# Reading a minibinder interface on a DUF7734 protein

The target is a DUF7734 domain-containing protein from an unclassified Pseudanabaena, possibly just one domain of it. Its site combines strands bearing aromatic side chains and serines with neighbouring loops and the edge of a helix.

Target sequence: MVRGICQRLEEYSIKYPQEVLFVRLEADGHFDEVAIFKGFSSSLMHPTAFDPDMPVIPDDAKILEVDRAKAPYNPKVPEYIERNITWAQFKKKMAKAGIKI

Starting binder, 81 residues: NEEEIEEIIEELTDIIAFLLSVFFDRNKGKNISDEVYEKIYKKIEEEVLKELKKILSKKSYSPNKANKIVIKLIQELINKL

Co-folded model of the target and the binder:
């Protein structure tokens, strides 16, 4: 069984509800930034797809960077745990947390 | 049952606040008055609650489907601002 990138990131966010993820990605030649919190994913640059089975982050997306911030997120005084984490680094973090890669 | 509904509402409150904070941080700049923020928050909360009640009353809902509908509704309401 193959799990998509979006599904795994959402699983992480459910396990760590004290964290907010900002994922910067490229898909089909377009940039996007996706915010993920408590299993909810929202594109910050594009409308949410109508189809509920279509992931916010396409499975073929190129993940550029991931940021981890403390929840609740306050944009005036953000508290970042880690910034500009590569996808390879974040995958290791998910694996250590027991999330299937 | 009422306990499940209350838990869902509390979780949605956190999600609405989060999405508004990020949306205004990334797209609308820094200086949104508290009065404008509160009006937008209340409108979003009211519309989300209406849709959630419809979804739950149908007995055929899926949690993943409900989450996507709620997120899409929040995004649409924010984009109308």
């Amino acid at each position: 069984m193959v799990r998509g990138i979006c599904q795994r990131l959402e699983e992480y966010s459910i396990k760590y509800p004290q964290e907010v993820l900002f994922v910067r990605l490229e898909a089909d030649g377009h940039f996007d930034e996706v915010a993920i919190f408590k299993g909810f994913s929202s594109s910050l640059m594009h409308p949410t797809a109508f189809d509920p089975d279509m992931p916010v982050i396409p499975d073929d997306a190129k993940i550029l960077e991931v940021d981890r911030a403390k929840a609740p997120y306050n944009p005036k005084v953000p508290e970042y745990i880690e910034r500009n984490i590569t996808w390879a680094q974040f995958k290791k973090k998910m694996a250590k947390a027991g999330i299937k890669i | 049952n009422e306990e499940e509904i209350e838990e869902i509402i509390e979780e949605l409150t956190d999600i609405i606040a989060f999405l508004l904070s990020v949306f205004f941080d990334r797209n609308k700049g820094k200086n949104i008055s508290d009065e404008v923020y509160e009006k937008i928050y209340k409108k979003i909360e009211e519309e989300v609650l209406k849709e959630l009640k419809k979804i739950l009353s149908k007995k055929s809902y899926s949690p993943n489907k409900a989450n996507k509908i709620v997120i899409k509704l929040i995004q649409e309401l924010i984009n109308k601002l």

The binder's helix 1 lies across target V20, F22, F37 and Y73, while its helix 3 runs along target F40, S42 and the loop from T48 to P52. All structures and effects on binding here are a computer model's presumably reasonable guesses, not measurements. Each design edits the best binder so far, called the parent.

## Across the binding face

Design 1 is K72N, shortening a lysine that rests against target T48 and F50. How does it bind compared with the parent?

Result: It is predicted to bind about as the parent does, and the parent stays. N72 keeps target F50 but leaves T48. New contacts from binder N64 and V70 may compensate.

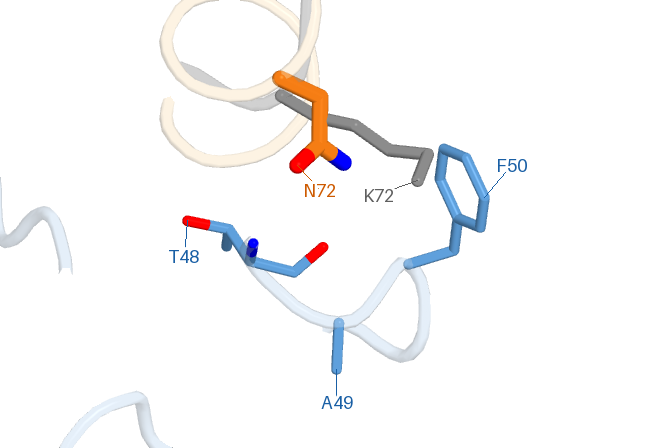
K72N beside target T48, A49 and F50, with the old side chain gray, the new one orange and target residues blue. In every panel, a dashed line is a polar contact in that particular model; some don't hold up in repeat predictions, and the text doesn't count them.

Design 2 is L19E+D25Q+R26E+Q75R. Binder L19 grazes target S42, D25 and R26 hydrogen-bond to target Y73, R26 pairs with target E33, and Q75 bonds to target S42, S43 and T48. Is this a better or a worse binder?

Result: A worse one, by prediction. No reliable pose emerges. Glutamate at 26 might repel target E33, but the edits cannot be judged separately.

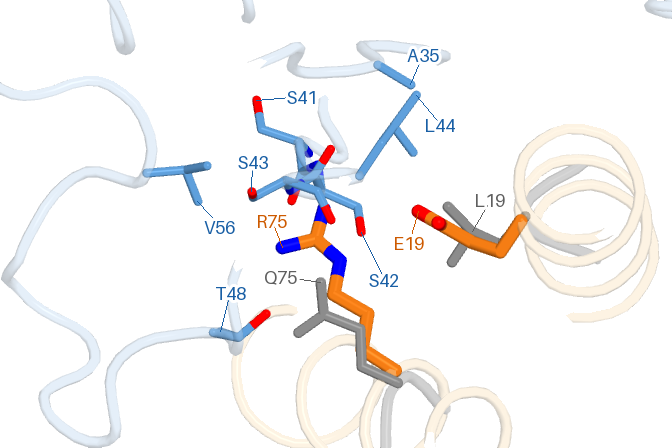
Q75R and L19E, laid onto the parent's pose, near target S42, S43 and T48.

Design 3 is I15R+V22I+R26K+K65Y. Binder I15 sits among target F37, K38 and F40, and V22 among target F22, L44 and Y73. Binder R26 pairs with target E33, and K65 meets target P52. What happens to binding strength?

Result: Predicted strength decreases, and the binder's placement is uncertain. Burying arginine at 15 could be costly, though any of the edits may contribute.

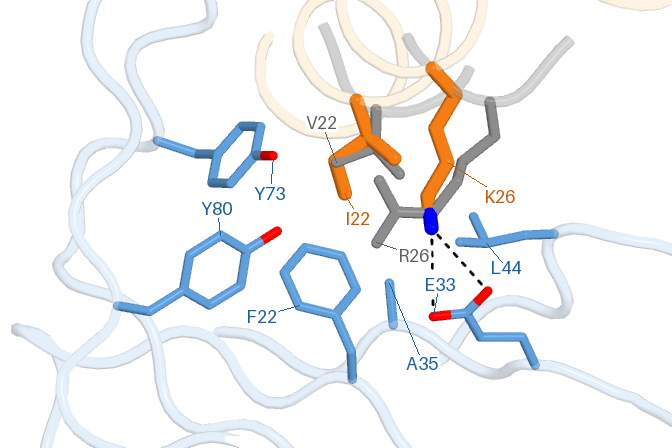
V22I and R26K near target F22, E33, L44 and Y73.

## Helix 2 and the loop before it

Design 4 is D34S, at a helix 2 position with no lasting target contact. Does binding go down?

Result: No, modelled binding holds about steady, and the edit is not kept. Serine also stays clear of the target, which probably explains the indifference.

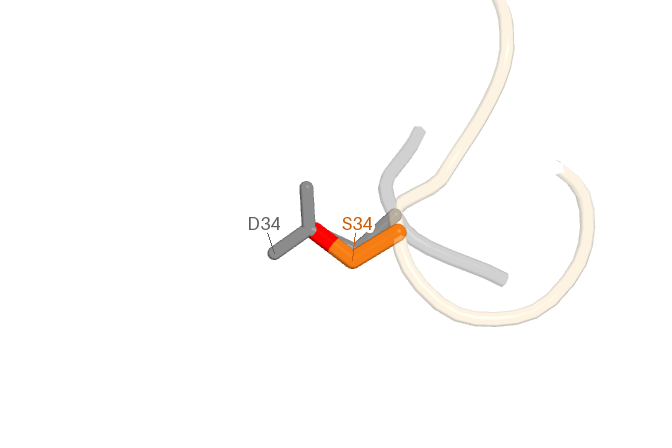
D34S, with no target residue close enough to draw.

Design 5 is N27K, replacing a loop residue that only brushes target L44. Does it bind more tightly than the parent?

Result: No, predicted binding is essentially unchanged, so the parent stays. The lysine finds no steady partner, and there seems little contact to lose.

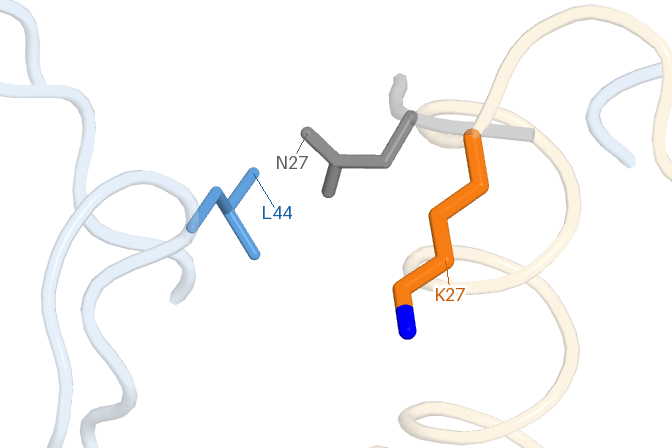
N27K beside target L44.

## Around target F40 and S42

Design 6 is I15L, swapping the isoleucine among target F37, K38 and F40 for its isomer. How does its binding compare?

Result: It is predicted to bind more weakly, with no dependable pose to inspect. Isoleucine branches closer to the backbone than leucine, so shape, beyond hydrophobicity, appears to matter here.

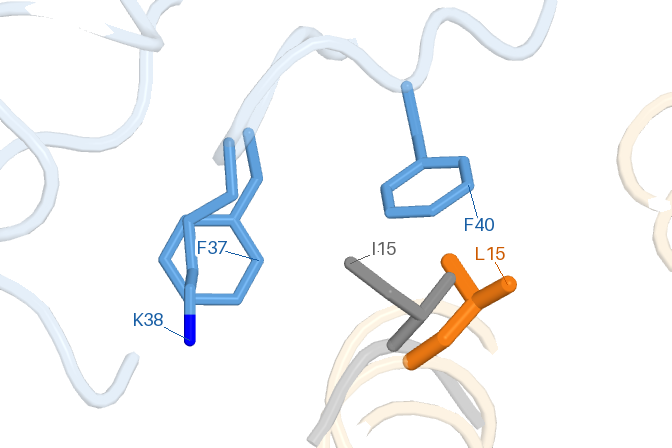
I15L among target F37, K38 and F40.

Design 7 is L19M, where leucine just reaches target S42. Does methionine make a better or a worse binder?

Result: Neither; predicted binding stays comparable, and the edit is dropped. M19 meets target F40, but the pose shifts and binder F18 leaves target V20 and Y73. Gains and losses may cancel.

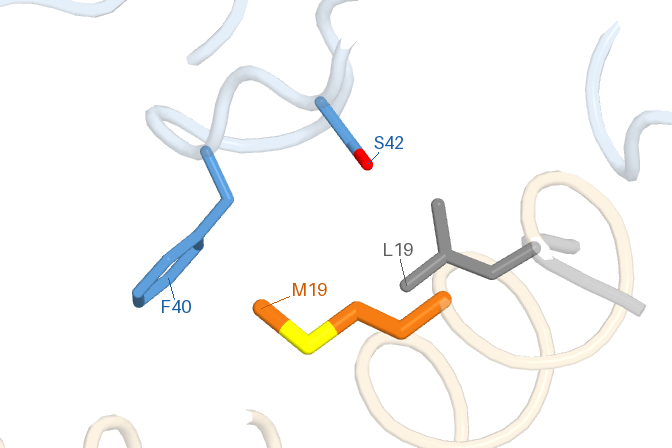
L19M near target F40 and S42.

Design 8 is D14E+L19H+N67R+Q75E. Binder D14 touches target F37 and pairs with K38, L19 grazes target S42, N67 rests on target F40, and Q75 bonds to target S42, S43 and T48. What is the impact on binding strength?

Result: Computed strength increases, and this becomes the parent. E14 keeps the salt bridge, H19 brushes target F40 and S42, R67 spans target G39 and F40, and E75 bonds to target T48. Binder V70 joins target F40 as binder L12 leaves it. Better coverage by helix 3 may help, but no single edit can take the credit.

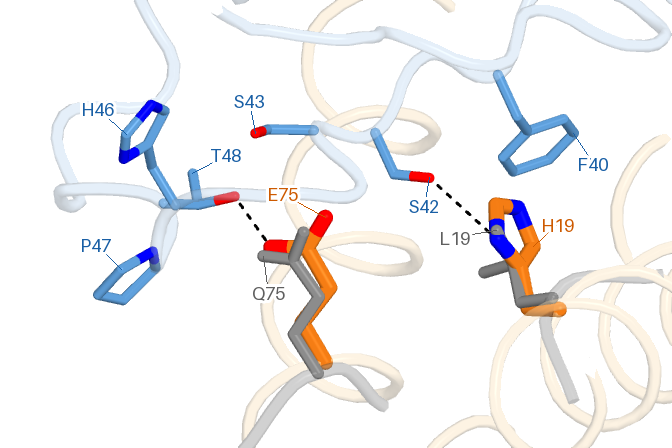
Q75E and L19H near target F40, S42 and T48.

## Helix 3 and the aromatic surface

Design 9 is K68R. The lysine lies against target P52 and hydrogen-bonds to its backbone. Does binding go down?

Result: No, it is predicted to go up, and R68 is carried forward. Still against target P52, it now bonds to the backbone of target A49, D51 and M54. Arginine's broad tip donates hydrogen bonds in several directions, which probably suits this loop's carbonyls.

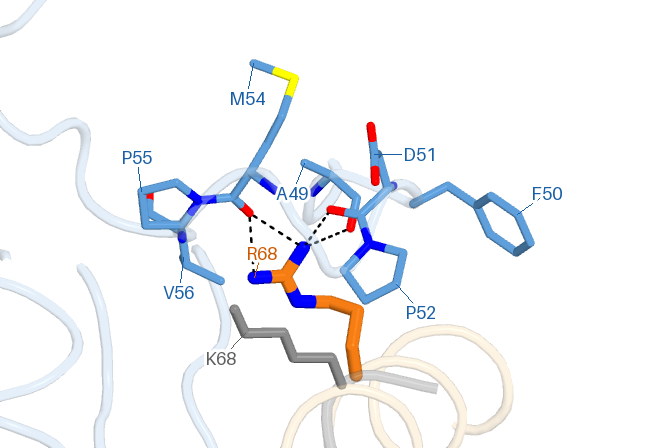
K68R beside target A49, D51, P52 and M54.

Design 10 is R67Y, replacing the arginine lying over target G39 and F40. Does it bind more tightly?

Result: No, modelled binding is weaker. Y67 touches target F40 but not G39, and binder I8, V70 and I71 all lose target F40. Despite gains elsewhere, the rigid ring may disturb its neighbours' fit.

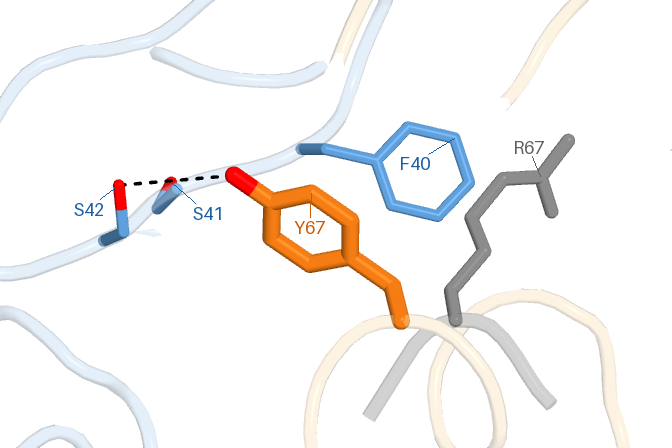
R67Y near target F40, S41 and S42, with the parent laid onto the new pose.

Design 11 is F18L+V22I+D25S+E75G. Binder F18 nestles among target V20, F22, A35, F37 and Y73. V22 meets target L44 and Y73, D25 touches target P75, and E75 bonds to target T48. How does this compare with the parent?

Result: It is predicted to bind far more weakly. The pose shifts, L18 misses target F22 and A35, and G75 loses the bonds to target T48, while I22 and S25 keep their neighbours. Lost aromatic bulk and lost hydrogen bonding are both plausible causes, neither isolated.

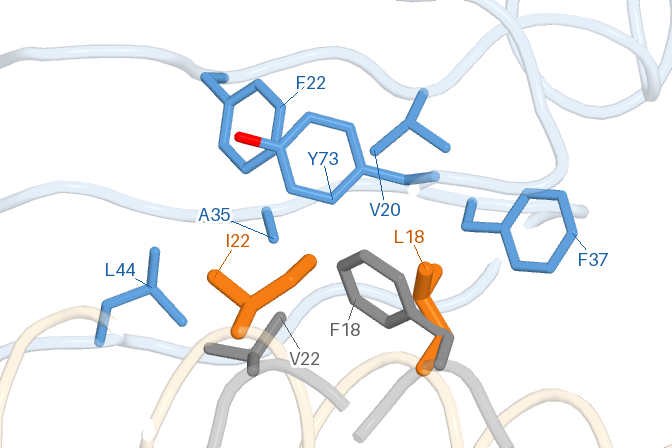
F18L and V22I among target V20, F22, F37, L44 and Y73.

Design 12 is R68Y, replacing the arginine bonded to the backbone of target A49, D51 and M54. Is the binder better or worse?

Result: Far worse, by prediction. Tyrosine leans on target F50 and P52 but makes none of those bonds. Taken with the lysine comparison, this suggests the loop rewards hydrogen-bond donors over ring contact.

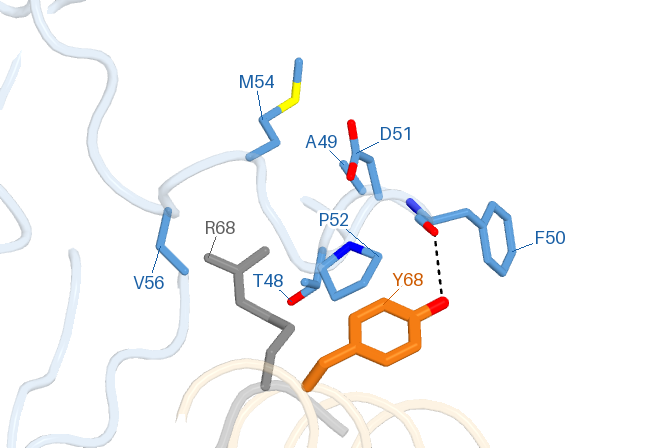
R68Y beside target A49, F50, D51, P52 and M54.

## The rim of the site

Design 13 is N64R, at a helix 3 position that has no stable target contact. What happens to binding strength?

Result: Predicted strength increases, and R64 joins the parent. It rests against Q7 on the target's helix, so its length probably brings new surface within reach.

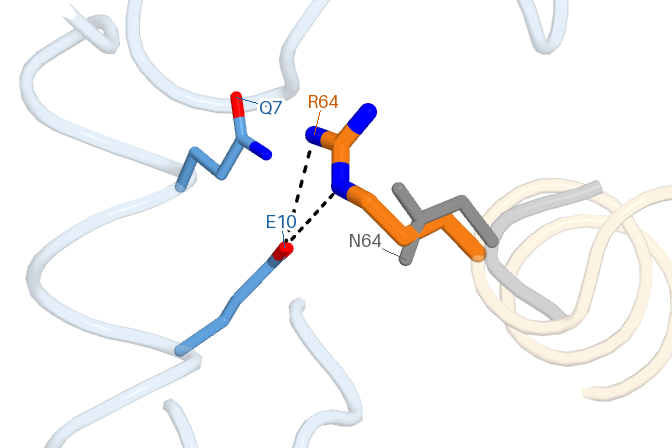
N64R near target Q7 and E10.

Design 14 is E14K+S21D+D25S+K65I. Binder E14 forms a salt bridge with target K38, as binder K65 does with target D53. Binder S21 and D25 touch target P75. Does binding go down?

Result: Yes, computed binding drops sharply. Both salt bridges vanish, and K14 puts a positive charge beside target K38, although binder R64 picks up target D53. Repulsion is a likely contributor, but it is not tested alone.

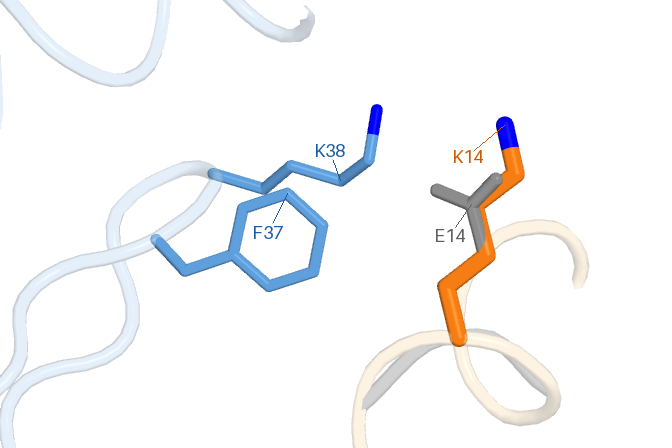
E14K beside target F37 and K38.

Design 15 is F23I, changing a helix 1 residue with no consistent target contact. Does it bind more tightly?

Result: No, predicted binding is weaker. I23 skims target L44 and other contacts are gained, so the contacts do not explain the loss. Perhaps phenylalanine supports the binder's own fold.

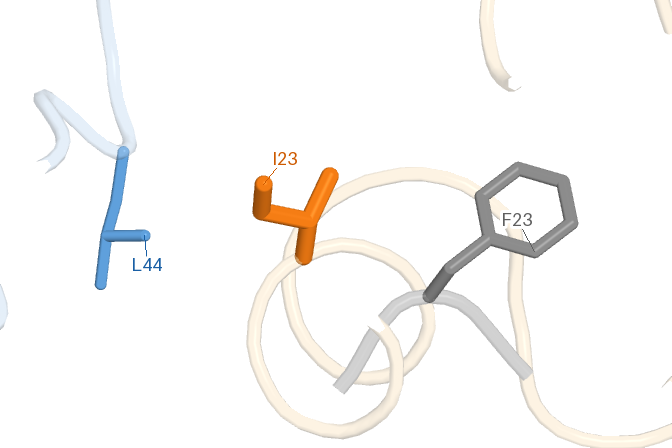
F23I near target L44.

Design 16 is E6D+R64K+V70A+K72N. Binder E6 has no steady partner, R64 meets target Q7, V70 touches target F40, and K72 engages target T48 and F50. How does binding compare?

Result: It is expected to be far weaker. D6, K64 and A70 make no lasting target contact, and N72 keeps only target F50. K72N alone makes little difference in the starting design, but here several losses may add up.

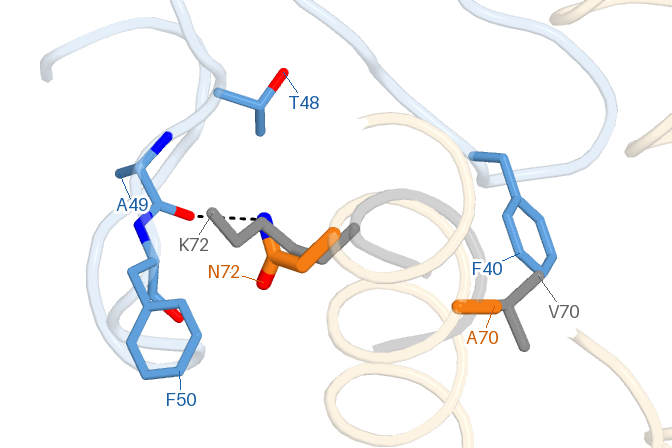
K72N and V70A near target F40, T48 and F50.

Design 17 is D25Y, enlarging the residue next to target P75. Is this a better or a worse binder?

Result: A far worse one, as modelled. Y25 reaches target P75 and K76, but binder E14, R68 and I71 lose contacts with target F37, D51 and T48, respectively. The bulky ring may unsettle the wider interface, or the negative charge may be missed near target K76.

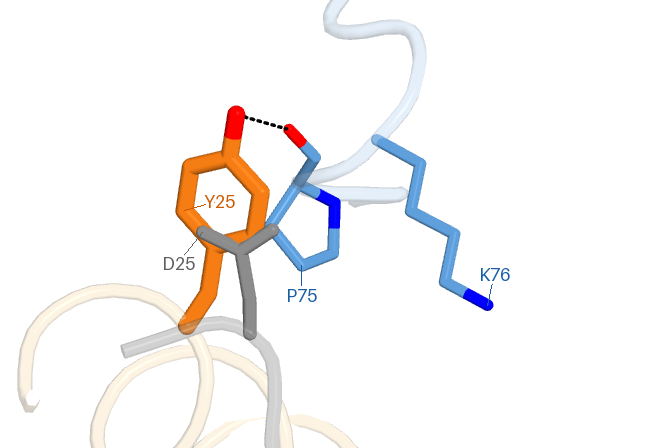
D25Y beside target P75 and K76.

## Along helix 3

Design 18 is R64K alone, keeping the charge of the arginine that touches target Q7. What is the effect on binding strength?

Result: Predicted strength decreases. Lysine leaves target Q7 for target P52 and a salt bridge with D53. Positive charge alone seems insufficient, and arginine's reach and flat tip may be what count.

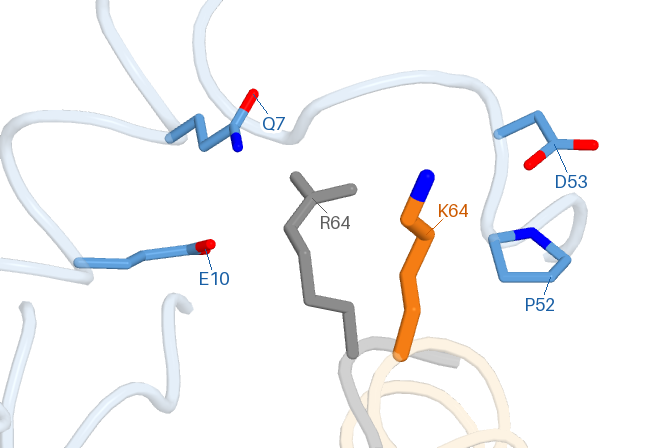
R64K among target Q7, E10, P52 and D53.

Design 19 is I71Q, replacing an isoleucine seated against target F40, S42 and T48. Does binding go down?

Result: Yes, modelled binding drops. Q71 touches target S41 and S42 but gives up F40 and T48. A polar amide is probably a poor substitute for hydrocarbon beside that aromatic ring.

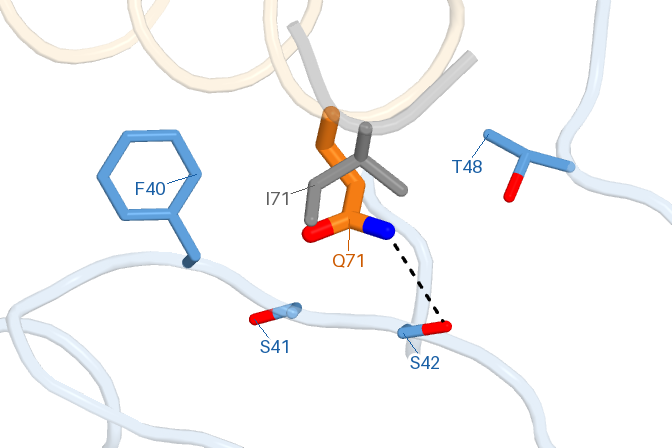
I71Q near target F40, S41, S42 and T48.

## The whole interface

The best binder is design 13, carrying D14E+L19H+N64R+N67R+K68R+Q75E. It is predicted to bind far better than the start, with a confidently modelled interface.

Final sequence: NEEEIEEIIEELTEIIAFHLSVFFDRNKGKNISDEVYEKIYKKIEEEVLKELKKILSKKSYSPRKARRIVIKLIEELINKL

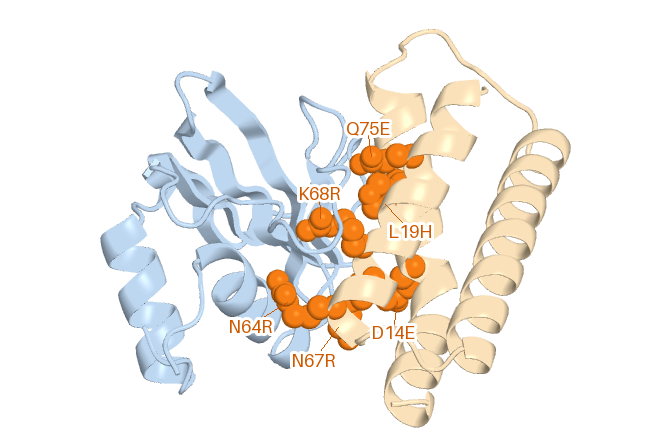
The final complex, with the target pale blue, the binder pale orange and side chains that differ from the start as orange spheres.

What does this target want? At the centre, the predictions favor well-fitted hydrophobic side chains: binder I15 against target F37 and F40, binder I71 against target F40 and, less directly tested, binder F18 in the aromatic patch and V70 beside target F40.

Around that centre, they favor arginine at binder 68 to bond with the target loop's backbone, and arginine at 64 to reach target Q7. Combined edits also support an acid at 14 facing target K38, arginine at 67 over target G39 and F40, and hydrogen-bonding side chains at 19 and 75 for target S42 and T48.

The predictions disfavor tyrosine at binder 25, 67 or 68, glutamine at 71, isoleucine at 23 and probably a positive charge facing target K38. Even conservative swaps deserve caution, since leucine at 15 and lysine at 64 or 68 all fall short of their close relatives in predicted binding.